# Redesigning an antibody Fv against gamma-glutamylcyclotransferase

The target is gamma-glutamylcyclotransferase from Persicirhabdus sediminis.

Target sequence: MLMVFVYGSLKRGFENHLPYCRYLQSVSEAAVIGKLYGLSAGYPGLLVPGGFERGVGTADALADVALQQRASAAWLDSDICQGESRGMWNAAFDCGWGEVYGELMAFSNVQESLAGLDDLEAYSVGGPCLYRRVLVPVRVADRYQLAWVYVMDEDTVASFAGEYIESGMWRKTTC

Starting Fv, numbered sequentially along each chain: VH: EVKLQESGPSLVKPSQTLSLTCSVTGDSVRKHAWSWIRQFPGNRLEYMGFVTAAGITYYNPSLKSRISITRDTSKNQYYLDLNSVTTEDTAVYYCANFTFDYWGQGTTVTVSS VL: DIELTQSPATLSVTPGNSVSISCRASQSLTKYRDEQALFWYQQKSHESPRLLIKYASTLVSGIPSRFSGSGSGTDFTLSINSVETEDLAVYFCQQVKKFPYTFGGGTKLEIK

Structure prediction before any mutation:
């Protein structure tokens, strides 16, 4: 199963959920450590601390999913990794980071699903990209696992006039 | 094989809107991000902006609020509108995919009275 | 915006000899894991740009191996080993680190 944390237009009830989540098998409310921004074009950008990135997306979707499956299973089954994650959360709060709220999604048909998500987020390996795909710890209730997330860098947020969202929660644009 | 083809008027008068179409075959406009680039006399290239698979647009600040990029996914096309043109907008206009692997052949647009 | 300065503006070469084209960026193009966000293009007369090299040094599939790229940070080089007559073109660099994705001013390669 491809595991992806979503915090924007892919969330349930948002405009990209149905078109891009065809192979969705499960959804859980979740959080990551980061900083959430609203960009001038009306969509969100996410920064994560560099120490939270446990992997970087590649052009090989099957290899990426295999890495995520092994790493996430080992992370969930390790009391040491669970304790490490709680420590990482606490240290991040002390450094001015916070939680960003969203949904952890599990997909089947991993090559088609990941290719669609990479295209939606305008991700390309080592080239022009709107978002980067990185592997990070994701909190679901009181447990931590690893999942893919689409993040920006500070230069991209600045280029698109990002405004910080203190709540850590992306909301639909009203009226 | 992905192919892109620009079309539209070759002559536009100052103060009018330049409107171009990019027709895409071999792939879906809805599924990817797509760019507009222009090349001025003297070879200088300028990246104008792009539209994402979600329909979200990003524009070069140098074009201020004059630029609009739109799509019609049912026709497998995306479009460039450039408002209030001057002679400085005379260029060859290219469509390309976001990763720059595929370019159209370009269309020359002259802005002149 | 990140500015790219190419040199020389024009280069004249006899077939079989080698040339180098320089691209200098106003800021570092290094991204995560030392990836260099620089592309190189060839543009022949009356044609659209053709992508030659991605990420400063990765040759695009189908491009002859006489083309190569090198450099990091702010200084990049496109090299053409044993120039052929079909290499008559203008060559551009492009940065892909920060939107808007700017281009160099071009280098015209002339064949003697």
């Amino acid at each position: 199963m491809l595991m992806v944390f979503v915090y924007g237009s892919l969330k349930r009830g948002f405009e990209n959920h149905l078109p891009y989540c065809r192979y969705l098998q499960s959804v859980s409310e979740a959080a990551v450590i980061g900083k959430l921004y609203g960009l001038s074009a009306g969509y969100p950008g996410l920064l994560v601390p560099g120490g939270f990135e446990r992997g970087v997306g590649t052009a090989d979707a099957l290899a990426d999913v295999a890495l995520q499956q092994r790493a996430s299973a080992a992370w969930l089954d390790s009391d040491i990794c669970q304790g490490e994650s709680r420590g990482m959360w606490n240290a991040a709060f002390d450094c001015g980071w916070g939680e960003v709220y969203g949904e952890l999604m599990a997909f089947s048909n991993v090559q088609e699903s990941l290719a669609g998500l990479d295209d939606l987020e305008a991700y390309s390996v080592g080239g022009p990209c709107l978002y980067r795909r990185v592997l990070v710890p994701v909190r679901v209730a009181d447990r931590y696992q690893l999942a893919w997330v689409y993040v920006m860098d500070e230069d991209t947020v600045a280029s698109f006039a990002g405004e910080y969202i203190e709540s850590g929660m992306w909301r639909k644009t009203t009226c | 094989e992905v192919k892109l083809q620009e079309s539209g008027p070759s002559l536009v008068k100052p103060s009018q809107t330049l409107s171009l179409t990019c027709s895409v075959t071999g792939d879906s406009v809805r599924k990817h991000a797509w760019s507009w680039i222009r090349q001025f006399p003297g070879n200088r290239l300028e990246y104008m902006g792009f539209v994402t698979a979600a329909g979200i647009t990003y524009y070069n600040p140098s074009l201020k609020s004059r630029i609009s990029i739109t799509r019609d996914t049912s026709k497998n096309q995306y479009y460039l509108d450039l408002n209030s043109v001057t002679t400085e907008d005379t260029a060859v206009y290219y469509c390309a995919n976001f990763t720059f692997d595929y370019w159209g052949q370009g269309t020359t647009v002259t802005v002149s009275s | 915006d990140i500015e790219l300065t190419q040199s020389p503006a024009t280069l004249s070469v006899t077939p079989g000899n080698s040339v180098s084209i320089s691209c200098r960026a106003s800021q570092s193009l290094t991204k995560y894991r030392d990836e260099q966000a620089l592309f190189w293009y060839q543009q022949k007369s009356h044609e659209s740009p053709r992508l030659l090299i991605k990420y400063a040094s990765t040759l695009v599939s189908g491009i002859p191996s006489r083309f190569s790229g090198s450099g990091s940070g702010t200084d990049f080089t496109l090299s053409i080993n044993s120039v052929e007559t079909e290499d008559l073109a203008v060559y551009f660099c492009q940065q892909v680190k920060k939107f808007p994705y700017t281009f160099g001013g071009g280098t015209k390669l002339e064949i003697k």

All structures and binding outcomes here are computed predictions, not measurements.

## Trial 1

The first change is VL Tyr55→Phe, which removes a hydroxyl from CDR-L2. The starting design, our initial parent, has no reliable placement on the target, so its contacts are unknown. The variant ranks about the same and is not kept. It is also unplaced, suggesting that the hydroxyl is not the main obstacle.

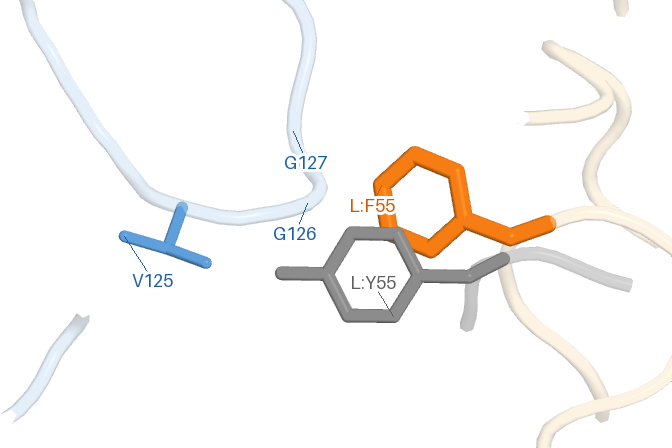
VL Tyr55→Phe, with the old side chain gray, the new one orange, and target Val125, Gly126 and Gly127 blue. The close-ups each come from a single predicted structure, whose polar contacts are dashed; some don't hold up in repeat predictions, and the text doesn't count them.

## Trial 2

VH Ala53→Glu puts a longer, acidic side chain in CDR-H2. This ranks worse than the parent and is dropped. Size or charge may be responsible, but there is no trustworthy pose to consult.

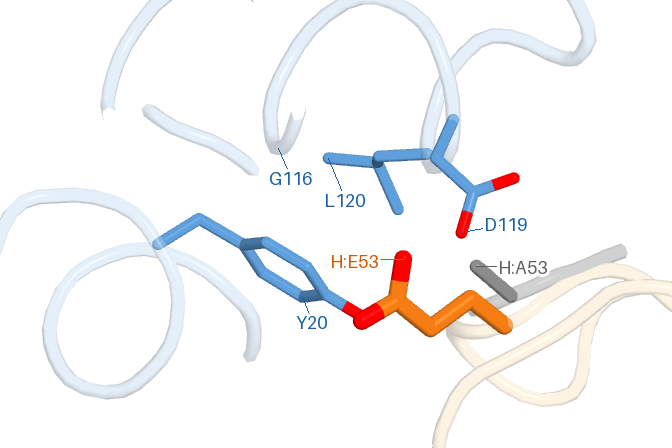
VH Ala53→Glu with target Tyr20, Asp119 and Leu120.

## Trial 3

VH Ala53→Trp + VL Lys31→Tyr + VL Tyr32→Glu + VL Tyr55→Ile alters CDR-H2, CDR-L1 and CDR-L2 together. The combination ranks worse, so the parent stays. Its placement is uncertain, and no single change can be blamed.

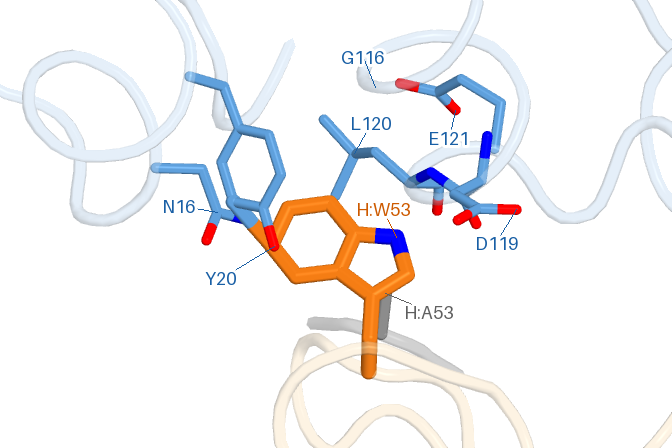
VH Ala53→Trp with target Asn16, Tyr20, Asp119 and Leu120.

## Trial 4

In CDR-H2, VH Thr52→Ile swaps a polar branched side chain for a hydrophobic one. The ranking hardly moves, and the change is set aside. Extra nonpolar surface here seems insufficient to settle the pose.

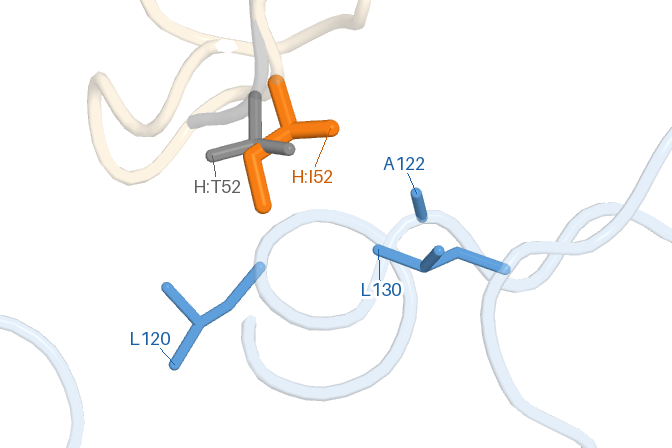
VH Thr52→Ile with target Leu120, Ala122 and Leu130.

## Trial 5

VH Arg30→Ile + VH Lys31→Tyr + VH Ala53→Trp + VL Phe39→His removes positive charge from CDR-H1, adds bulk to CDR-H2 and makes CDR-L1 more polar. It ranks worse and is discarded, still without dependable contacts. Each variant enlarging VH Ala53 has lost ground, hinting at limited room, although tryptophan is never tested alone.

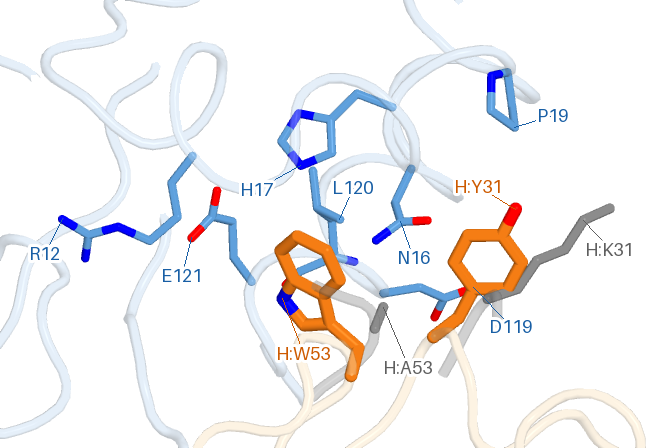
VH Ala53→Trp + VH Lys31→Tyr with target Asn16, His17, Asp119 and Leu120.

## Trial 6

VH Thr99→Ser trims a methyl group from CDR-H3. The result is roughly level with the parent, which is retained. The serine grazes target Ser124, Gly127 and Pro128, perhaps too lightly to matter.

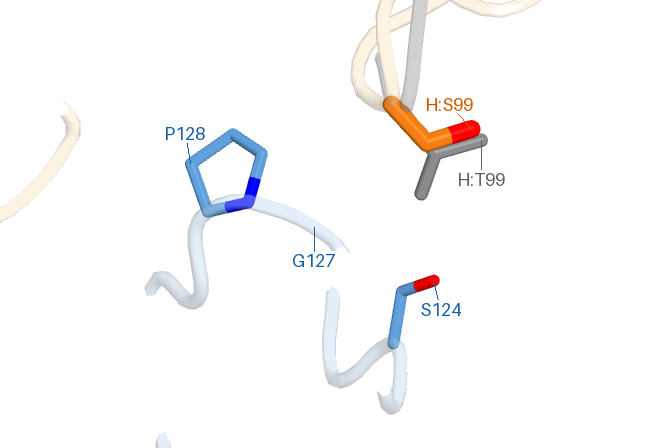
VH Thr99→Ser with target Ser124, Gly127 and Pro128.

## Trial 7

VH Tyr58→Arg + VH Phe98→Met + VL Phe99→Tyr + VL Tyr101→Leu replaces aromatic residues in CDR-H2, CDR-H3 and CDR-L3. The design ranks worse and is not kept. Losing rings may cost packing surface, but with no credible pose that remains a guess.

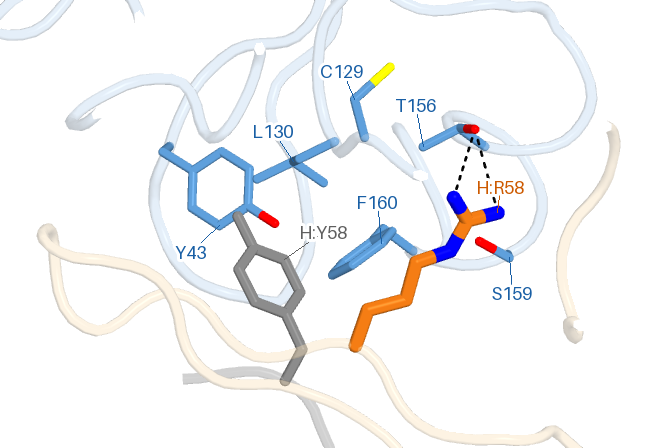
VH Tyr58→Arg with target Tyr43, Leu130, Ser159 and Phe160.

## Trial 8

VH His32→Lys exchanges a CDR-H1 ring, whose contacts are unknown, for a flexible, positively charged side chain. This ranks better and becomes the parent. The Fv now has a defined pose, with the lysine resting against target Asp119. Charge complementarity with this helix is a plausible reason, though the model shows packing rather than a salt bridge.

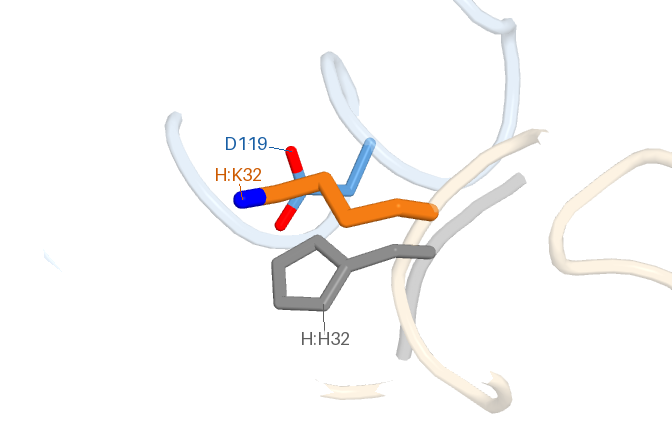
VH His32→Lys with target Asp119.

## Trial 9

VH Phe50→Tyr adds a hydroxyl to a CDR-H2 ring that lies against target Phe160. The variant ranks far worse, so phenylalanine stays. The pose becomes unreliable, possibly because the hydroxyl crowds a hydrophobic contact or is buried without a hydrogen-bond partner.

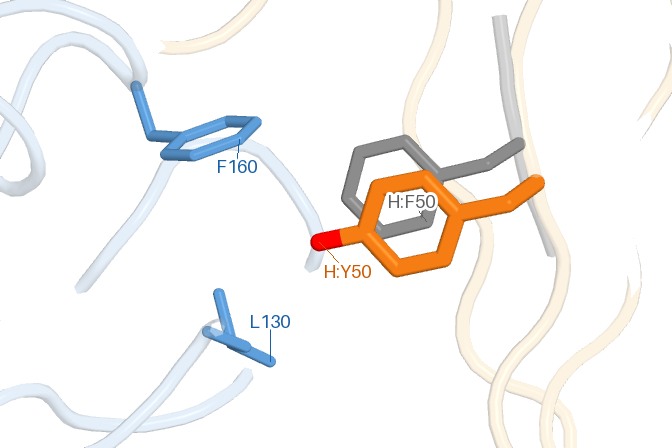
VH Phe50→Tyr with target Leu130 and Phe160.

## Trial 10

VH Phe98→Asn replaces the CDR-H3 ring that contacts target Ala122, Pro128 and Cys129. It ranks worse and is rejected. The model no longer places the Fv with confidence; a small polar amide probably cannot cover this largely nonpolar patch of loop.

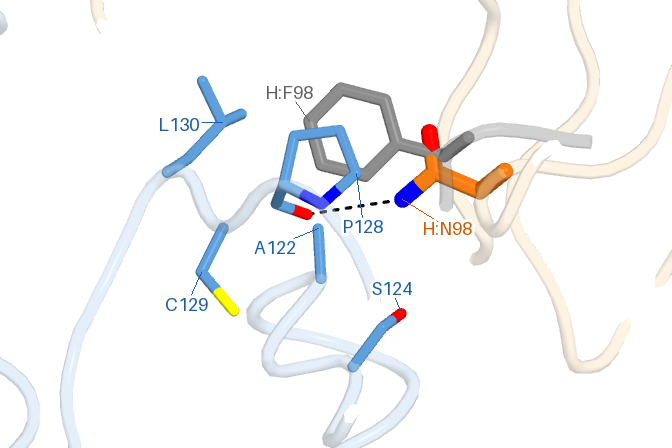
VH Phe98→Asn with target Ala122, Pro128 and Cys129.

## Trial 11

VL Lys98→Val shortens a CDR-L3 residue that only brushes target Asp155 and Ser159. The ranking is essentially unchanged, and the parent stands.

Valine packs against Asp155, and VL Tyr101 reaches target Pro128. However, VH Phe50, Phe98 and Thr99 lose their packing with target Phe160, Cys129 and Pro128, respectively. The gains and losses may cancel.

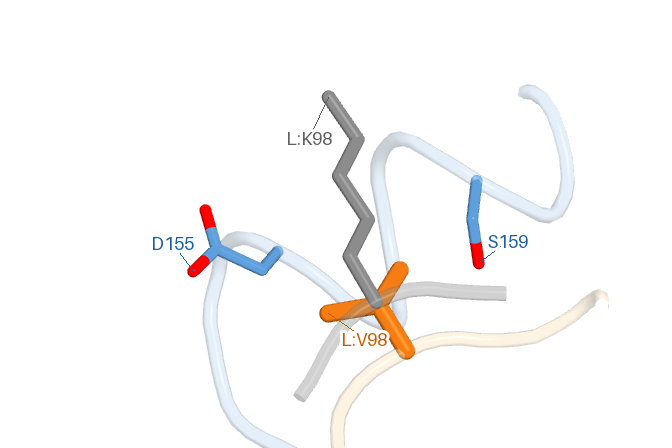
VL Lys98→Val with target Asp155 and Ser159.

## Trial 12

VH Ala33→Ser adds a hydroxyl to a CDR-H1 residue in glancing contact with target Ala122. The design ranks far better and is the new parent.

Serine only skims target Asp119 and Ala122, which hardly explains so large a gain. Elsewhere, VH Phe50 moves from target Phe160 to Leu130, VH Ile56 joins it there, and VH Thr52 meets target Ala122. VH Tyr58 leaves target Ala41, and VH Thr99 leaves target Pro128. The benefit may be indirect, coming from CDR-H2 settling around the hydrophobic leucine.

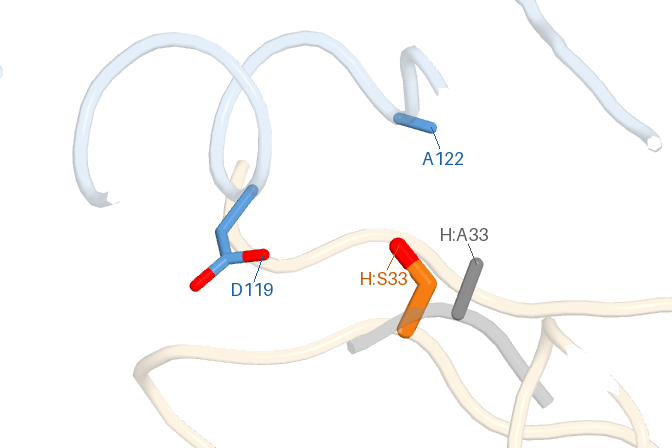
VH Ala33→Ser with target Asp119 and Ala122.

## Trial 13

VL Thr30→Val + VL Tyr32→His + VL Arg33→Tyr + VL Phe99→Tyr reworks CDR-L1 and CDR-L3. In the parent, VL Tyr32 leans on target Val56 and VL Arg33 grazes target Thr58, while the other two make no consistent contact. The set ranks better, and all four changes carry forward.

VL His32 hydrogen-bonds to target Arg132 and Asp153 and packs against the arginine. VL Tyr33 takes over target Val56 and hydrogen-bonds to Glu53. VL Tyr99 lies along target Thr156, Ser159 and Phe160, while VL Val30 has no lasting partner.

VH Phe50 regains target Phe160, VH Thr99 regains Pro128, and VH Ala54 meets Leu120, though VH Thr52 loses Ala122 and VH Tyr58 loses Ser159. Polar rings plausibly suit this mix of charged and nonpolar surface, but no one change can take the credit.

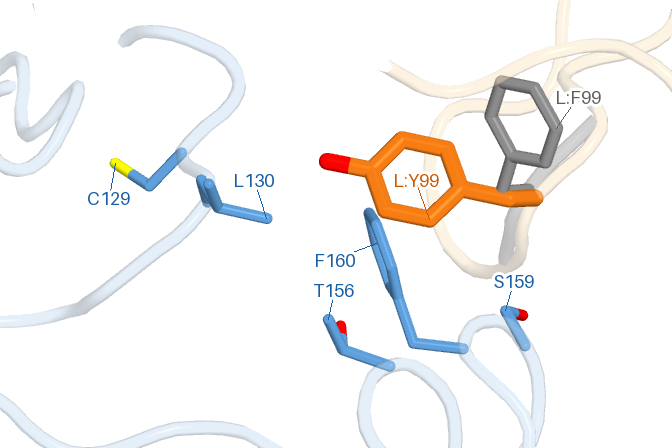
VL Phe99→Tyr, with the old binder laid onto the new pose, beside target Thr156, Ser159 and Phe160.

## Trial 14

VL Tyr33→Met removes the ring that covers target Val56 and the hydrogen bond to Glu53. It ranks about even with the parent and is not adopted. Methionine finds no stable contact, so the tyrosine's interactions appear dispensable.

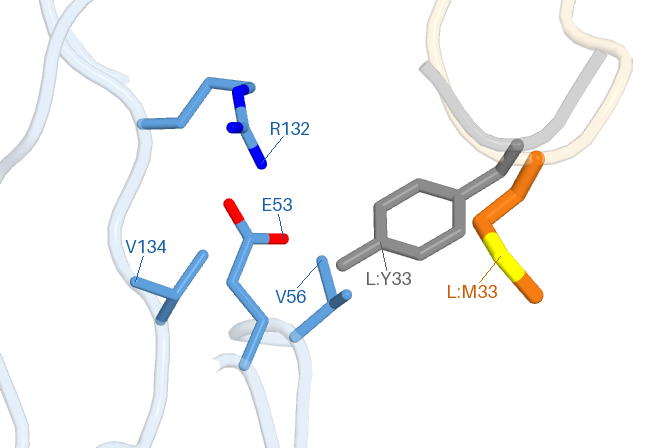
VL Tyr33→Met with target Glu53 and Val56.

## Trial 15

VL Tyr99→Gln puts an amide in place of the ring lying on target Thr156, Ser159 and Phe160. The two designs rank similarly, and tyrosine stays. Glutamine merely brushes Ser159, suggesting that broad packing from this position contributes little by itself.

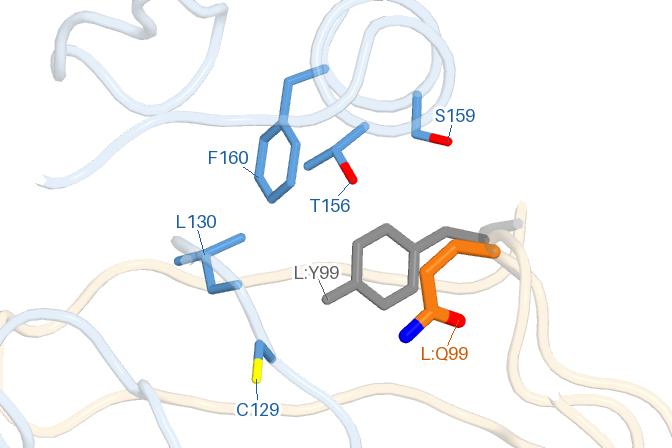
VL Tyr99→Gln with target Thr156, Ser159 and Phe160.

## Trial 16

VL His32→Tyr restores the starting residue where histidine hydrogen-bonds to target Arg132 and Asp153. The ranking holds steady, leaving the parent in place. Tyrosine hydrogen-bonds to both residues and packs against them, so either polar ring seems to serve.

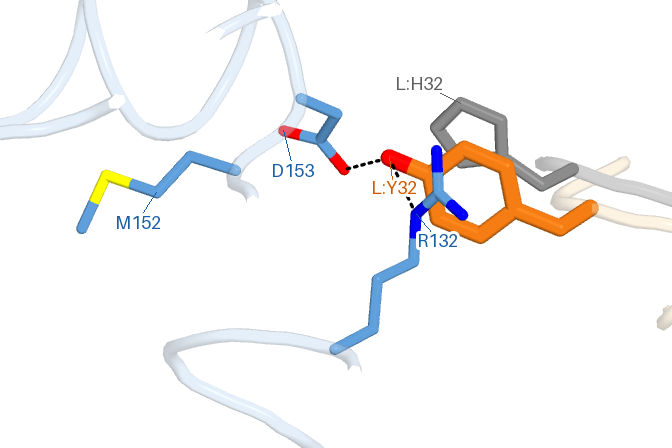
VL His32→Tyr with target Arg132, Met152 and Asp153.

## Trial 17

This trial combines VH Ser33→Ala + VH Ile56→Gln + VL His32→Tyr + VL Tyr33→Lys. In the parent, VH Ser33 skims target Asp119 and Ala122, and VH Ile56 sits against target Tyr43, Leu130 and Phe160. The VL pair engages target Arg132, Asp153, Glu53 and Val56. The variant ranks about the same and is not kept.

VH Gln56 keeps target Tyr43 and hydrogen-bonds to Tyr131, while VH Ala33 grazes Ala122. VL Tyr32 retains only packing with target Arg132, VL Lys33 has no steady partner, and VH Ala54 loses target Leu120. The new hydrogen bond may offset these losses. Despite its earlier effect, VH Ser33 appears unnecessary in this combination.

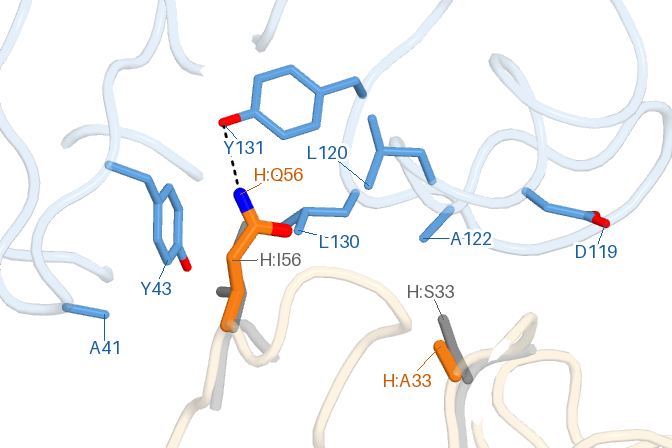
VH Ile56→Gln + VH Ser33→Ala with target Tyr43, Ala122, Leu130 and Tyr131.

## The best design

The design from trial 13 is the best overall, ranking far better than the start, with a confidently predicted interface. It carries VH His32→Lys + VH Ala33→Ser + VL Thr30→Val + VL Tyr32→His + VL Arg33→Tyr + VL Phe99→Tyr.

Final sequence: VH: EVKLQESGPSLVKPSQTLSLTCSVTGDSVRKKSWSWIRQFPGNRLEYMGFVTAAGITYYNPSLKSRISITRDTSKNQYYLDLNSVTTEDTAVYYCANFTFDYWGQGTTVTVSS VL: DIELTQSPATLSVTPGNSVSISCRASQSLVKHYDEQALFWYQQKSHESPRLLIKYASTLVSGIPSRFSGSGSGTDFTLSINSVETEDLAVYFCQQVKKYPYTFGGGTKLEIK

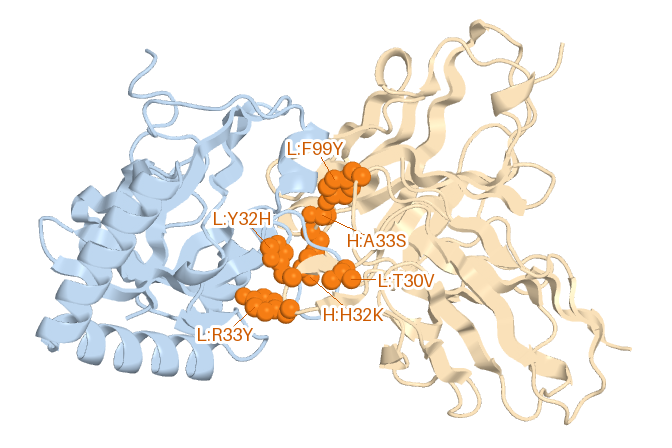
The final complex, with the target pale blue, the binder pale orange and side chains that differ from the start as orange spheres.

## What this target wants from a binder

The predictions favor a hydrophobic center over target Pro128, Leu130 and Phe160. VH Phe50 and Phe98 have the clearest support, since a more polar replacement at either ranks worse. VH Ile56 and Tyr58 add cover on target Phe160, while VH Thr99 and Phe100 and VL Phe39, Val96 and Tyr101 surround target Pro128.

Around that center, the predictions favor lysine at VH 32 beside target Asp119, and a small residue at VH 33, where serine's advantage seems to depend on context. Histidine or tyrosine at VL 32 suits target Arg132 and Asp153, and VL Lys31 forms a modelled salt bridge with that aspartate. VL Lys54 and Tyr55 hydrogen-bond to the target backbone at Gly126 and Gly127. VL positions 33, 98 and 99 tolerate the substitutions tried, so a visible contact need not be an essential one.

The predictions argue against a hydroxyl on VH Phe50, a small polar residue at VH 98 and, less certainly, a larger side chain at VH 53.